# Side-chain choices for a nanobody against CheW

This site on CheW, a chemotaxis coupling protein from Halanaerobium, posed a mixed chemical problem. Hydrophobic side chains on its strands and a helix lay beside loops rich in polar and acidic groups, so a nanobody had to cover the greasy surface without stranding those groups away from water or a partner.

Target sequence: MATTQERLDLDDAKNQNGKKHGQTQYIVFNIGEEEYGIEIEYTREIIKSAQITNVPNTDEHVVGVINLRGIIVPVVDLHSRFEIDQDSGSFDEDEQRTITVEVNNMLLGIQVDHIEGIVWLEEDSITPAPDVESNLRQDYLRGVCARDEDHLLILLDLEKTLFTQ

Starting nanobody: EVQLVESGGGLVQPGGSLTLSCAASGFTRSPFIMAWYRQAPGKKRELVAGILRDGDTGYMDSVKGRFTISRDNAKNSVYLQMNSLRAEDTAVYYCAALFFSGDIELYWGQGTLVTVSS

The two are predicted to dock like this:
Amino acid sequence: MATTQERLDLDDAKNQNGKKHGQTQYIVFNIGEEEYGIEIEYTREIIKSAQITNVPNTDEHVVGVINLRGIIVPVVDLHSRFEIDQDSGSFDEDEQRTITVEVNNMLLGIQVDHIEGIVWLEEDSITPAPDVESNLRQDYLRGVCARDEDHLLILLDLEKTLFTQ
Amino acid sequence: EVQLVESGGGLVQPGGSLTLSCAASGFTRSPFIMAWYRQAPGKKRELVAGILRDGDTGYMDSVKGRFTISRDNAKNSVYLQMNSLRAEDTAVYYCAALFFSGDIELYWGQGTLVTVSS
């Protein structure tokens, strides 16, 4: 139910660079009831969100910062950007995690409600963003992939999701 | 036009000191984070030090106690005082400014070379 993904499992996945034979590895997580994925190549580590130091600010998308071995890492929350109510998920607060990612030479944290795990996806199993009917803005999407018969996995383009284009 | 301009790099002997400066222009508000990165030849660019708008700082382990980051919010400037310089500190140093306005806005300077050599 809750992910068993810990620091060790993430290190194992990253040893393969998350790519082989037309497949790409993704970390799968929830924001609200929706499943999202990002390429494992961008991820660095997973930490409990309780380690975040809240910083008063006027930017509603910044949760705070973490001190990751002496380095200040800003943490963002994607609920409002994805138009998802903070109260819409079914996960306990203690399942909440922060995935640290490196994009554009910047280390950032993404606060998520739950981590499902790590999967390998065939590139030809991904429906590209222009063909997707979704409430989510098309420029945030890399594409979608059917996880099971009735479940879609939404694959994010991290740079377009997090940074001004 | 947004610009970050570094200065203060140069050649210095081991054990010496330098102060790097970064002046930001074209901004109408203060960056959330200002930071110094560095890149040695053949290596990845790495975060050296960061400073929040409220003054909180962070440093990579190898520079703690030797480097001090500071900022002047009125001038949108950030400084890196580098003391007790070592050969391994030789790199191009880049200034970065981070804003949040719904999306993350990230700006880089052009870099300033620091060479630590006898």
């Amino acid at each position: 139910m809750a992910t068993t993904q810990e620091r060790l499992d993430l290190d194992d996945a990253k040893n393969q660079n998350g790519k082989k034979h037309g497949q790409t590895q993704y970390i799968v997580f929830n924001i609200g009831e929706e499943e999202y994925g990002i390429e494992i190549e961008y991820t660095r580590e997973i930490i409990k969100s309780a380690q975040i130091t809240n910083v008063p600010n006027t930017d509603e998308h910044v949760v705070g910062v973490i001190n990751l071995r002496g380095i200040i890492v800003p943490v963002v929350d994607l609920h409002s950007r994805f138009e998802i109510d903070q109260d819409s998920g079914s996960f306990d607060e203690d399942e909440q995690r922060t995935i640290t990612v490196e994009v554009n030479n910047m280390l950032l944290g993404i606060q998520v409600d739950h981590i499902e795990g790590i999967v390998w996806l065939e590139e030809d199993s991904i429906t590209p963003a222009p063909d997707v009917e979704s409430n989510l803005r098309q420029d945030y999407l890399r594409g979608v992939c059917a996880r099971d018969e009735d479940h879609l996995l939404i694959l994010l383009d991290l740079e377009k999701t997090l940074f001004t284009q | 036009e947004v610009q970050l301009v570094e200065s203060g790099g140069g050649l210095v002997q081991p054990g010496g000191s330098l102060t790097l400066s970064c002046a930001a222009s074209g901004f109408t508000r203060s960056p959330f984070i200002m930071a110094w990165y560095r890149q040695a030849p053949g290596k990845k660019r790495e975060l050296v030090a960061g400073i929040l708008r409220d003054g909180d700082t962070g440093y990579m382990d190898s520079v703690k106690g030797r480097f001090t980051i500071s900022r002047d919010n009125a001038k949108n400037s950030v400084y890196l005082q580098m003391n007790s310089l070592r050969a391994e500190d030789t790199a191009v140093y880049y200034c970065a400014a981070l804003f949040f306005s719904g999306d993350i806005e990230l700006y880089w300077g052009q870099g300033t070379l620091v060479t630590v050599s006898s």

All structures and binding effects described here were computed, not measured. Residues are numbered sequentially along each chain, without an antibody numbering scheme.

## 1. D56R

D56R was a large predicted gain for binding over the starting design. In the binder's CDR2, Asp56 had only grazed target Ile72, whereas Arg56 hydrogen-bonded to Thr53 and the backbone of Asn54 in a target loop. Arginine probably suited this spot because it has the reach and the hydrogen-bond donors that aspartate lacks. The variant became the current lead.

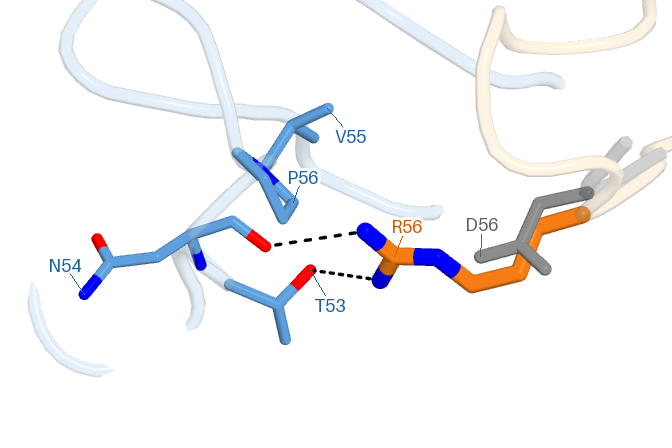
D56R beside target Thr53 and Asn54, with the old side chain in gray, the new one in orange and target residues in blue. Each close-up shows one of several predicted models, with close polar atoms joined by dashes; only those that persist from model to model count as bonds in the text.

## 2. D103Y

Between the current lead and the D103Y variant, the better predicted binder was the variant. Asp103 in CDR3 had formed a salt bridge with target Arg81 and rested against Phe163 and Thr164. Tyrosine gave up the bridge but extended the packing to target Gln165. Next door, binder Ile104 gained contact with target Met106 and lost a backbone hydrogen bond to Thr164. The broader packing apparently outweighed the polar losses, and D103Y was carried forward.

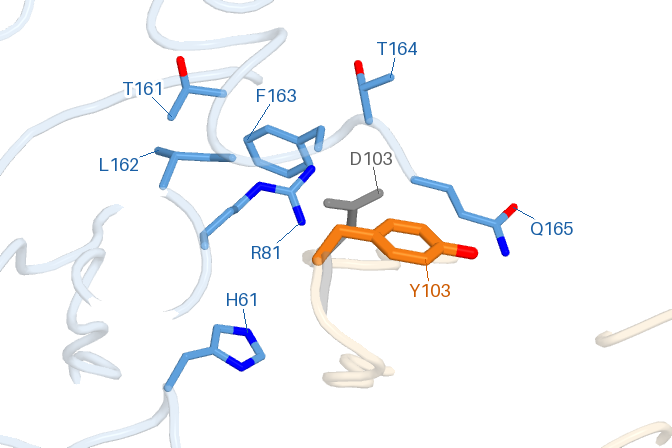
D103Y with target Arg81, Phe163, Thr164 and Gln165.

## 3. L52Q

Variant L52Q had far lower predicted affinity than the current lead. Leu52 in CDR2 had nestled against the target's strand residues Val65 and Ile72. The glutamine variant could not be placed reliably, so its contacts were unknown, but a polar amide would plausibly be costly to bury there. Leucine stayed.

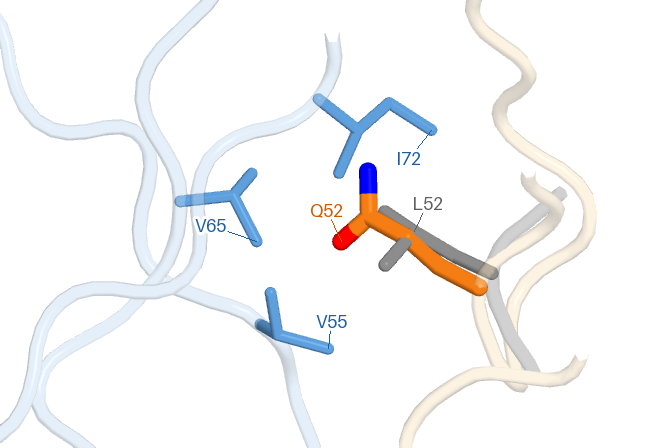
L52Q with target Val55, Val65 and Ile72.

## 4. I33V

The I33V change was predicted to hurt binding. Ile33 in CDR1 had leaned on target Pro74, which the shorter valine scarcely reached. Binder Phe32 picked up contact with that proline, while binder Ile104 lost target Met106. These small shifts did not single out a cause, and the substitution was dropped.

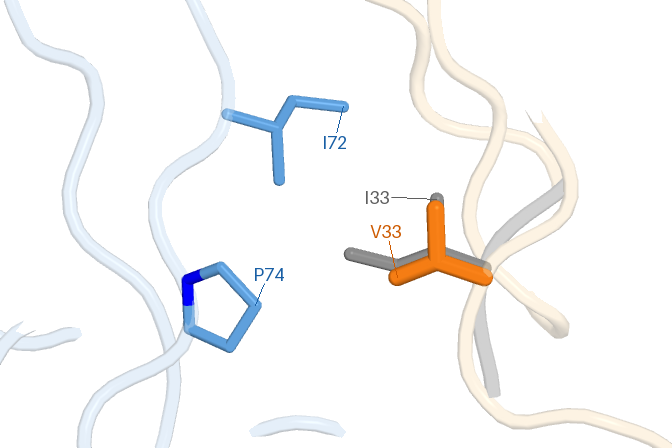
I33V with target Ile72 and Pro74.

## 5. I104V

I104V was roughly binding-neutral in the model. At this CDR3 position, valine preserved the packing against target Met106, Leu162 and Phe163 and the backbone hydrogen bond to Leu162, losing only Leu108. Binder Phe32 also gained contact with target Pro74. The smaller branched side chain seemed sufficient, but the current lead kept isoleucine.

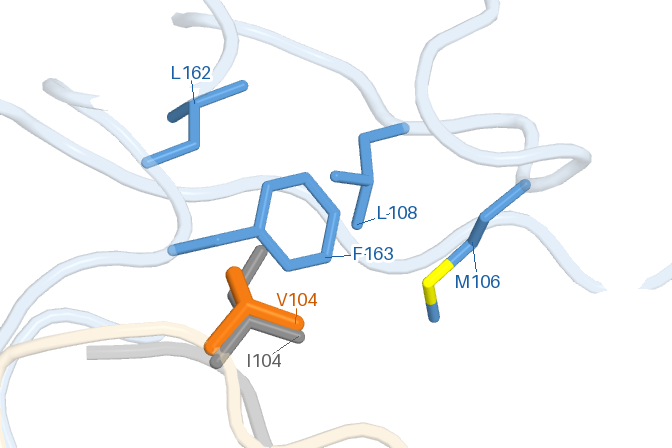
I104V with target Met106, Leu108, Leu162 and Phe163.

## 6. S101K

Of the current lead and the S101K variant, the lead was expected to bind better. Ser101 in CDR3 had brushed target Asp59. Lysine merely brushed target His61 instead and formed no salt bridge with the acidic loop, while binder Ile104 lost target Met106. The added length and charge apparently bought nothing, and serine was retained.

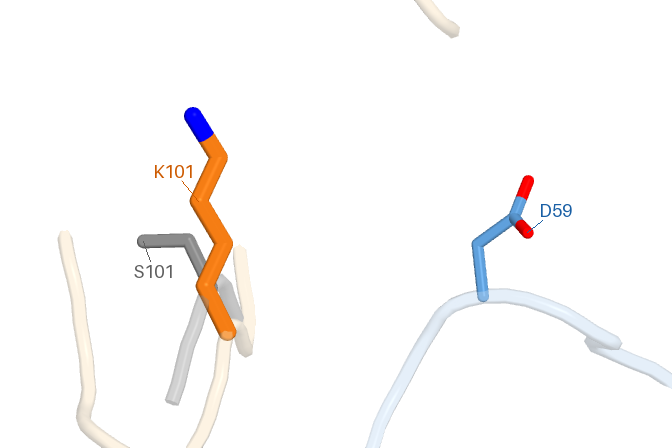
S101K with target Asp59.

## 7. R56D

For variant R56D, computed affinity fell far below that of the current lead. Restoring aspartate exchanged the hydrogen bond to the target's Asn54 backbone for a glancing contact with Ile72. Binder Ile104 also lost target Met106, and relief of a like-charge approach between binder Lys44 and target Arg44 did not compensate. The result supported the case for a long hydrogen-bond donor, and arginine stayed.

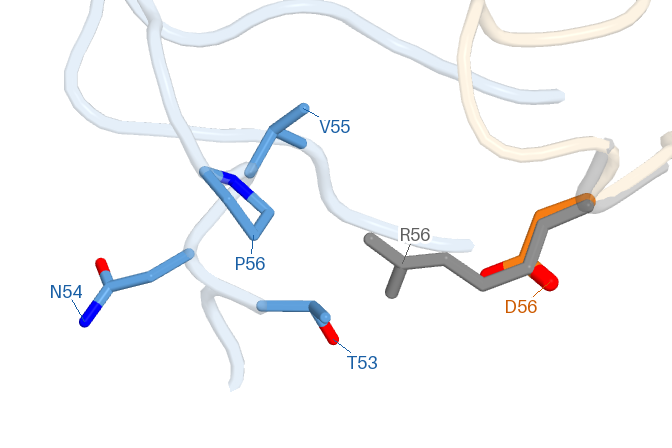
R56D with target Thr53, Asn54, Val55 and Pro56.

## 8. L98I

The L98I change was about neutral for predicted binding. Both isomers lay against target Met106 from the base of CDR3, suggesting that branching mattered little at this size. A salt bridge between binder Lys44 and target Glu102 disappeared without evident cost. The current lead was unchanged.

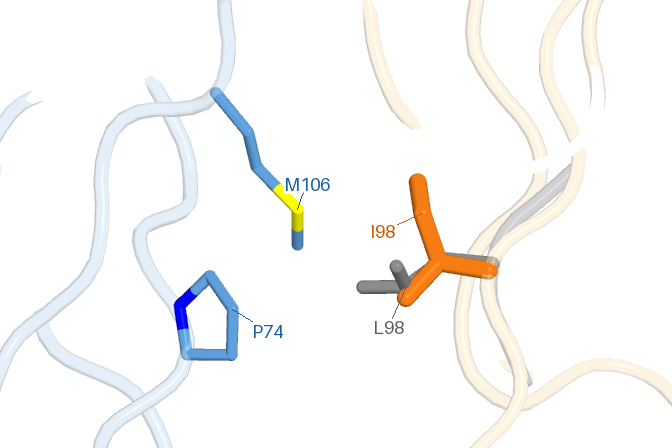
L98I with target Pro74 and Met106.

## 9. L98F

L98F was a large loss for modelled binding. Phenylalanine still met target Met106, as leucine had, so the contacts did not explain the drop. Since isoleucine had been tolerated, the larger, rigid ring may have fitted the available space poorly. The variant was set aside.

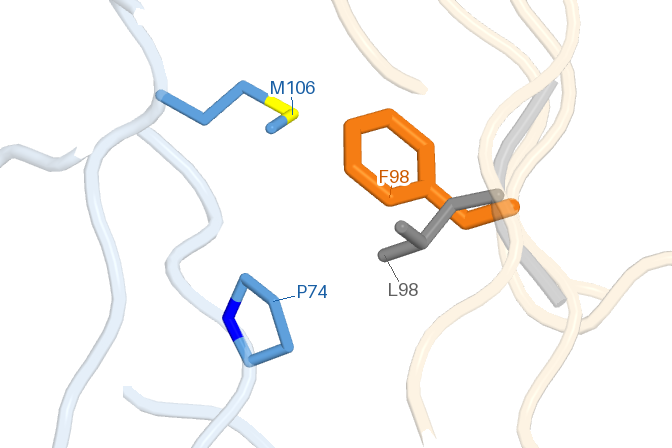
L98F with target Pro74 and Met106.

## 10. I33E

Set against the current lead, the I33E variant was the better predicted binder. Glutamate surrendered isoleucine's packing against target Pro74 and only skimmed that residue and Ile72. Binder Phe32 gained contact with the proline, but it had also done so in the unfavorable I33V variant, so the contacts left the improvement unexplained. I33E joined the current lead.

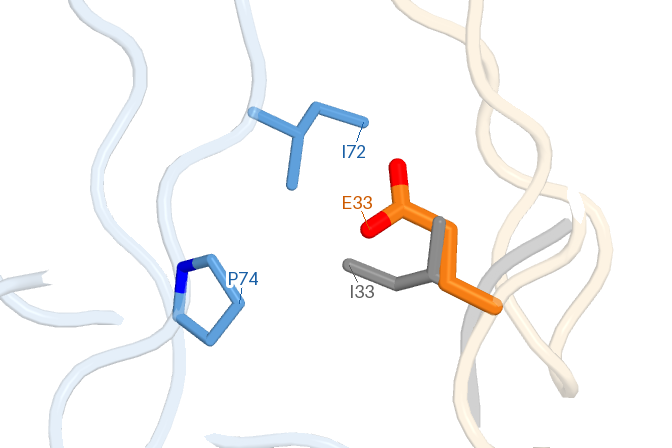
I33E with target Ile72 and Pro74.

## 11. F32K

Variant F32K had much lower expected affinity than the current lead. Phe32 in CDR1 had covered a hydrophobic cluster of target Val55, Val62, Val65 and Pro74, and with lysine no dependable bound arrangement emerged. A flexible, charged side chain was presumably a poor replacement for a ring on that surface. Phenylalanine was kept.

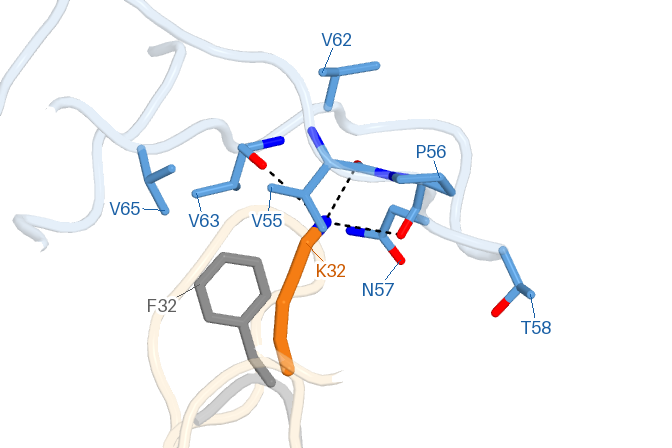
F32K with target Val55, Val62 and Val65.

## 12. E33W

The E33W change hurt predicted binding severely. Where glutamate had skimmed target Ile72 and Pro74, tryptophan pressed against Ile72, and binder Ile104 lost target Met106. The bulky indole may have bought local contact at the expense of the fit elsewhere. Glutamate remained.

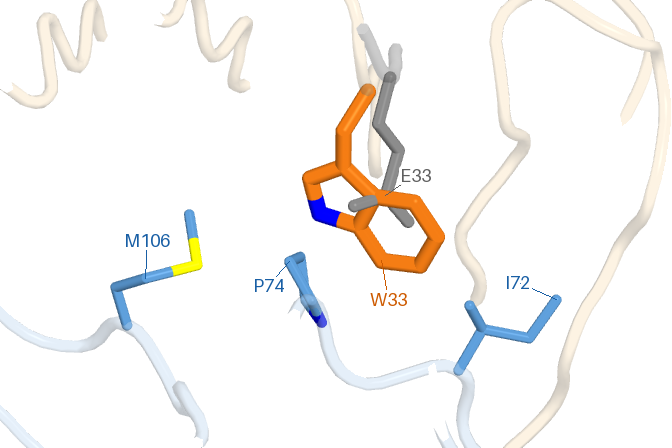
E33W with target Ile72, Pro74 and Met106.

## 13. F100L

F100L came out essentially binding-neutral in the prediction. Phe100 in CDR3 had spanned target Asp59, Val62, Pro74 and Val76, while leucine retained only Val62. The ring's wider footprint therefore seemed dispensable, although the current lead kept it.

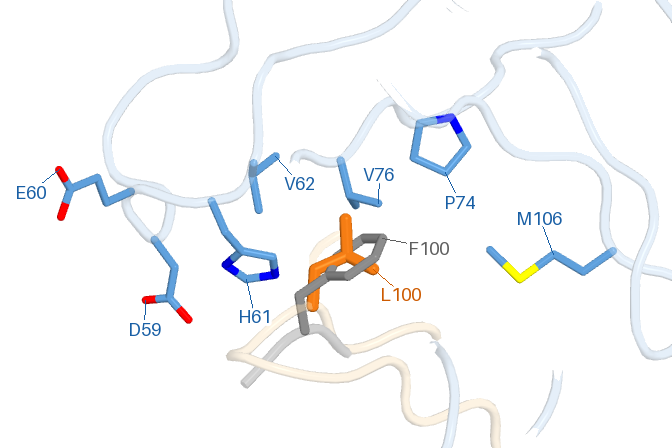
F100L with target Asp59, Val62, Pro74 and Val76.

## 14. F100I

Neither the current lead nor the F100I variant was clearly the better predicted binder. Isoleucine held on to target Val62 and Pro74 but let go of Asp59 and Val76. As with leucine, an aliphatic group reaching target Val62 appeared adequate. The substitution was not carried forward.

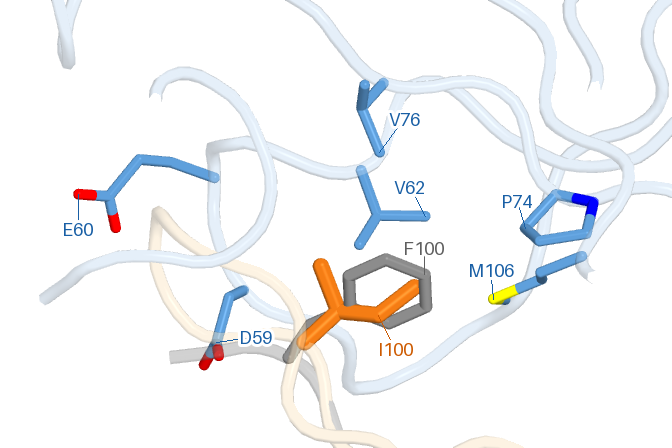
F100I with target Asp59, Val62, Pro74 and Val76.

## 15. Y103L

Variant Y103L showed lower computed affinity than the current lead. Leucine kept target Phe163 and Thr164, lost Gln165 and added Arg81 and Leu162. Target Thr164 also gained a backbone hydrogen bond with binder Ile104 and contact with binder Glu105. However, binder Gly102 lost its backbone hydrogen bond to target Arg81, and binder Leu106 left target Met106. Tyrosine may have seated CDR3 better as a whole, and it was retained.

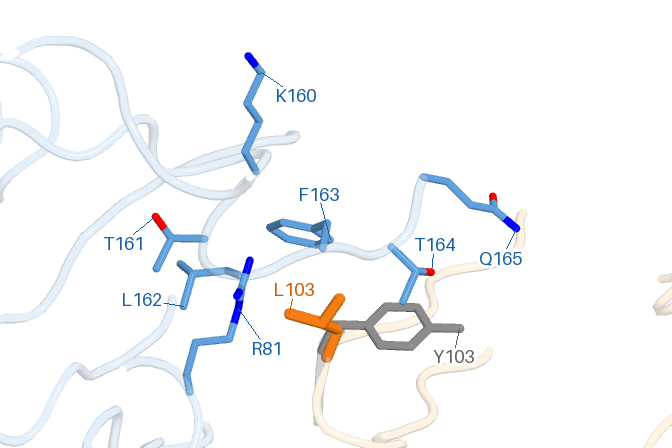
Y103L with target Arg81, Leu162, Phe163, Thr164 and Gln165.

## 16. R53N

The R53N change made little difference to modelled binding. Arg53 in CDR2 had hydrogen-bonded to the backbone of target Asn57, whereas asparagine only grazed Val55, Pro56 and Asn57 in that loop. A new hydrogen bond from the binder's Gly102 backbone to target Asp59 may have offset the loss. The current lead stood.

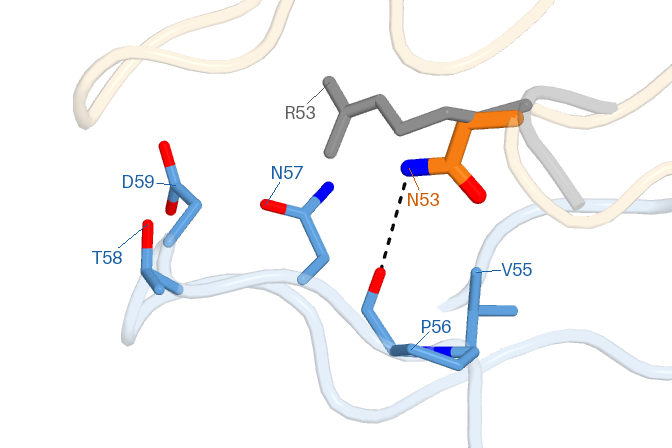
R53N with target Val55, Pro56, Asn57 and Asp59.

## 17. L106G

L106G was a heavy predicted loss for binding. The binder's Leu106, in CDR3, had rested on the target's Met106, which glycine hardly touched. Framework Trp108 gained contact with the methionine, but binder Ile104 lost it, and binder Arg56 lost its hydrogen bond to target Thr53. Removing the side chain probably both reduced hydrophobic cover and loosened the loop. Leucine stayed.

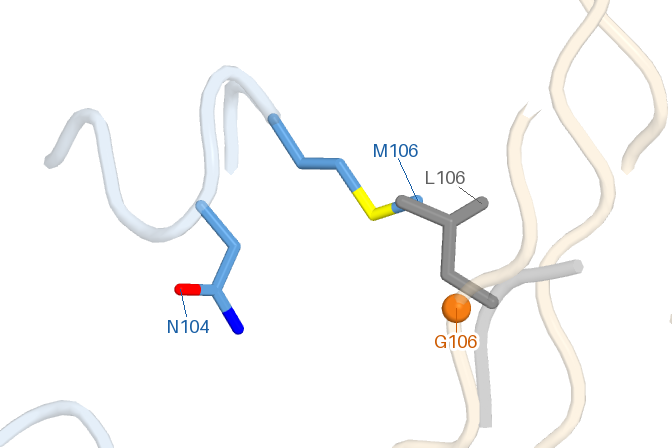
L106G with target Asn104 and Met106.

## 18. F100Y

Of the current lead and the F100Y variant, the predictions favored the lead. Tyrosine kept target Asp59, Val62 and Val76 but traded Pro74 for His61. Leucine had lost the proline contact without penalty, so the likelier cost was accommodating a hydroxyl where three nonpolar side chains had served similarly. The variant was not adopted.

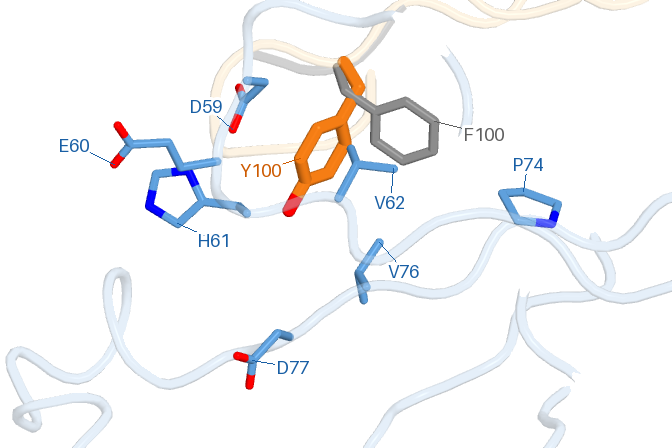
F100Y with target Asp59, His61, Val62, Pro74 and Val76.

## The resulting design

The best design overall was I33E+D56R+D103Y, predicted to bind far better than the starting nanobody and with a confidently modelled interface.

Final sequence: EVQLVESGGGLVQPGGSLTLSCAASGFTRSPFEMAWYRQAPGKKRELVAGILRDGRTGYMDSVKGRFTISRDNAKNSVYLQMNSLRAEDTAVYYCAALFFSGYIELYWGQGTLVTVSS

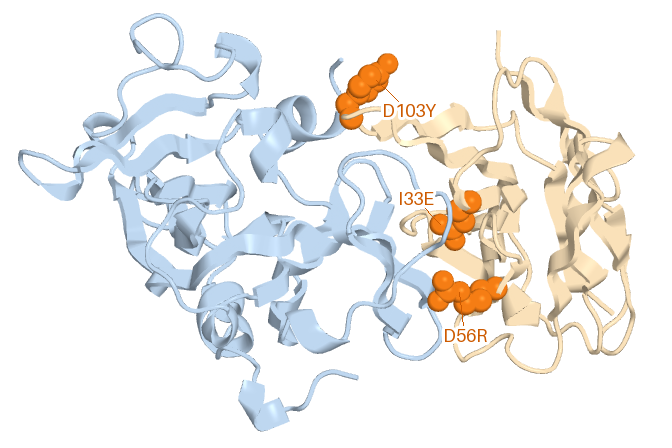
The final complex, with CheW in pale blue, the nanobody in pale orange and the I33E+D56R+D103Y side chains as orange spheres.

## What this target wants from a binder

The predictions favored nonpolar cover over two patches. Binder Phe32, Leu52 and Phe100 covered the surface around target Val62, Val65, Ile72 and Pro74, with leucine or isoleucine also acceptable at position 100. Binder Leu98, Ile104 and Leu106 gathered around target Met106, with isoleucine tolerated at 98 and valine at 104. Backbone hydrogen bonds joined binder Tyr59 to target Gly70 and binder Ile104 to target Leu162, though no variant tested their removal.

Around these patches, the preferred binder had arginine at 56 to donate hydrogen bonds to the target loop, and tyrosine at 103 to lie along the target's C-terminus. Glutamate was favored at 33 for reasons that remained unclear, while 53 accepted arginine or asparagine.

The largest predicted penalties came from lysine at binder position 32, glutamine at 52, aspartate at 56, bulky rings at 33 or 98, and glycine at 106. Valine at 33, tyrosine at 100, lysine at 101 and leucine at 103 were also disfavored.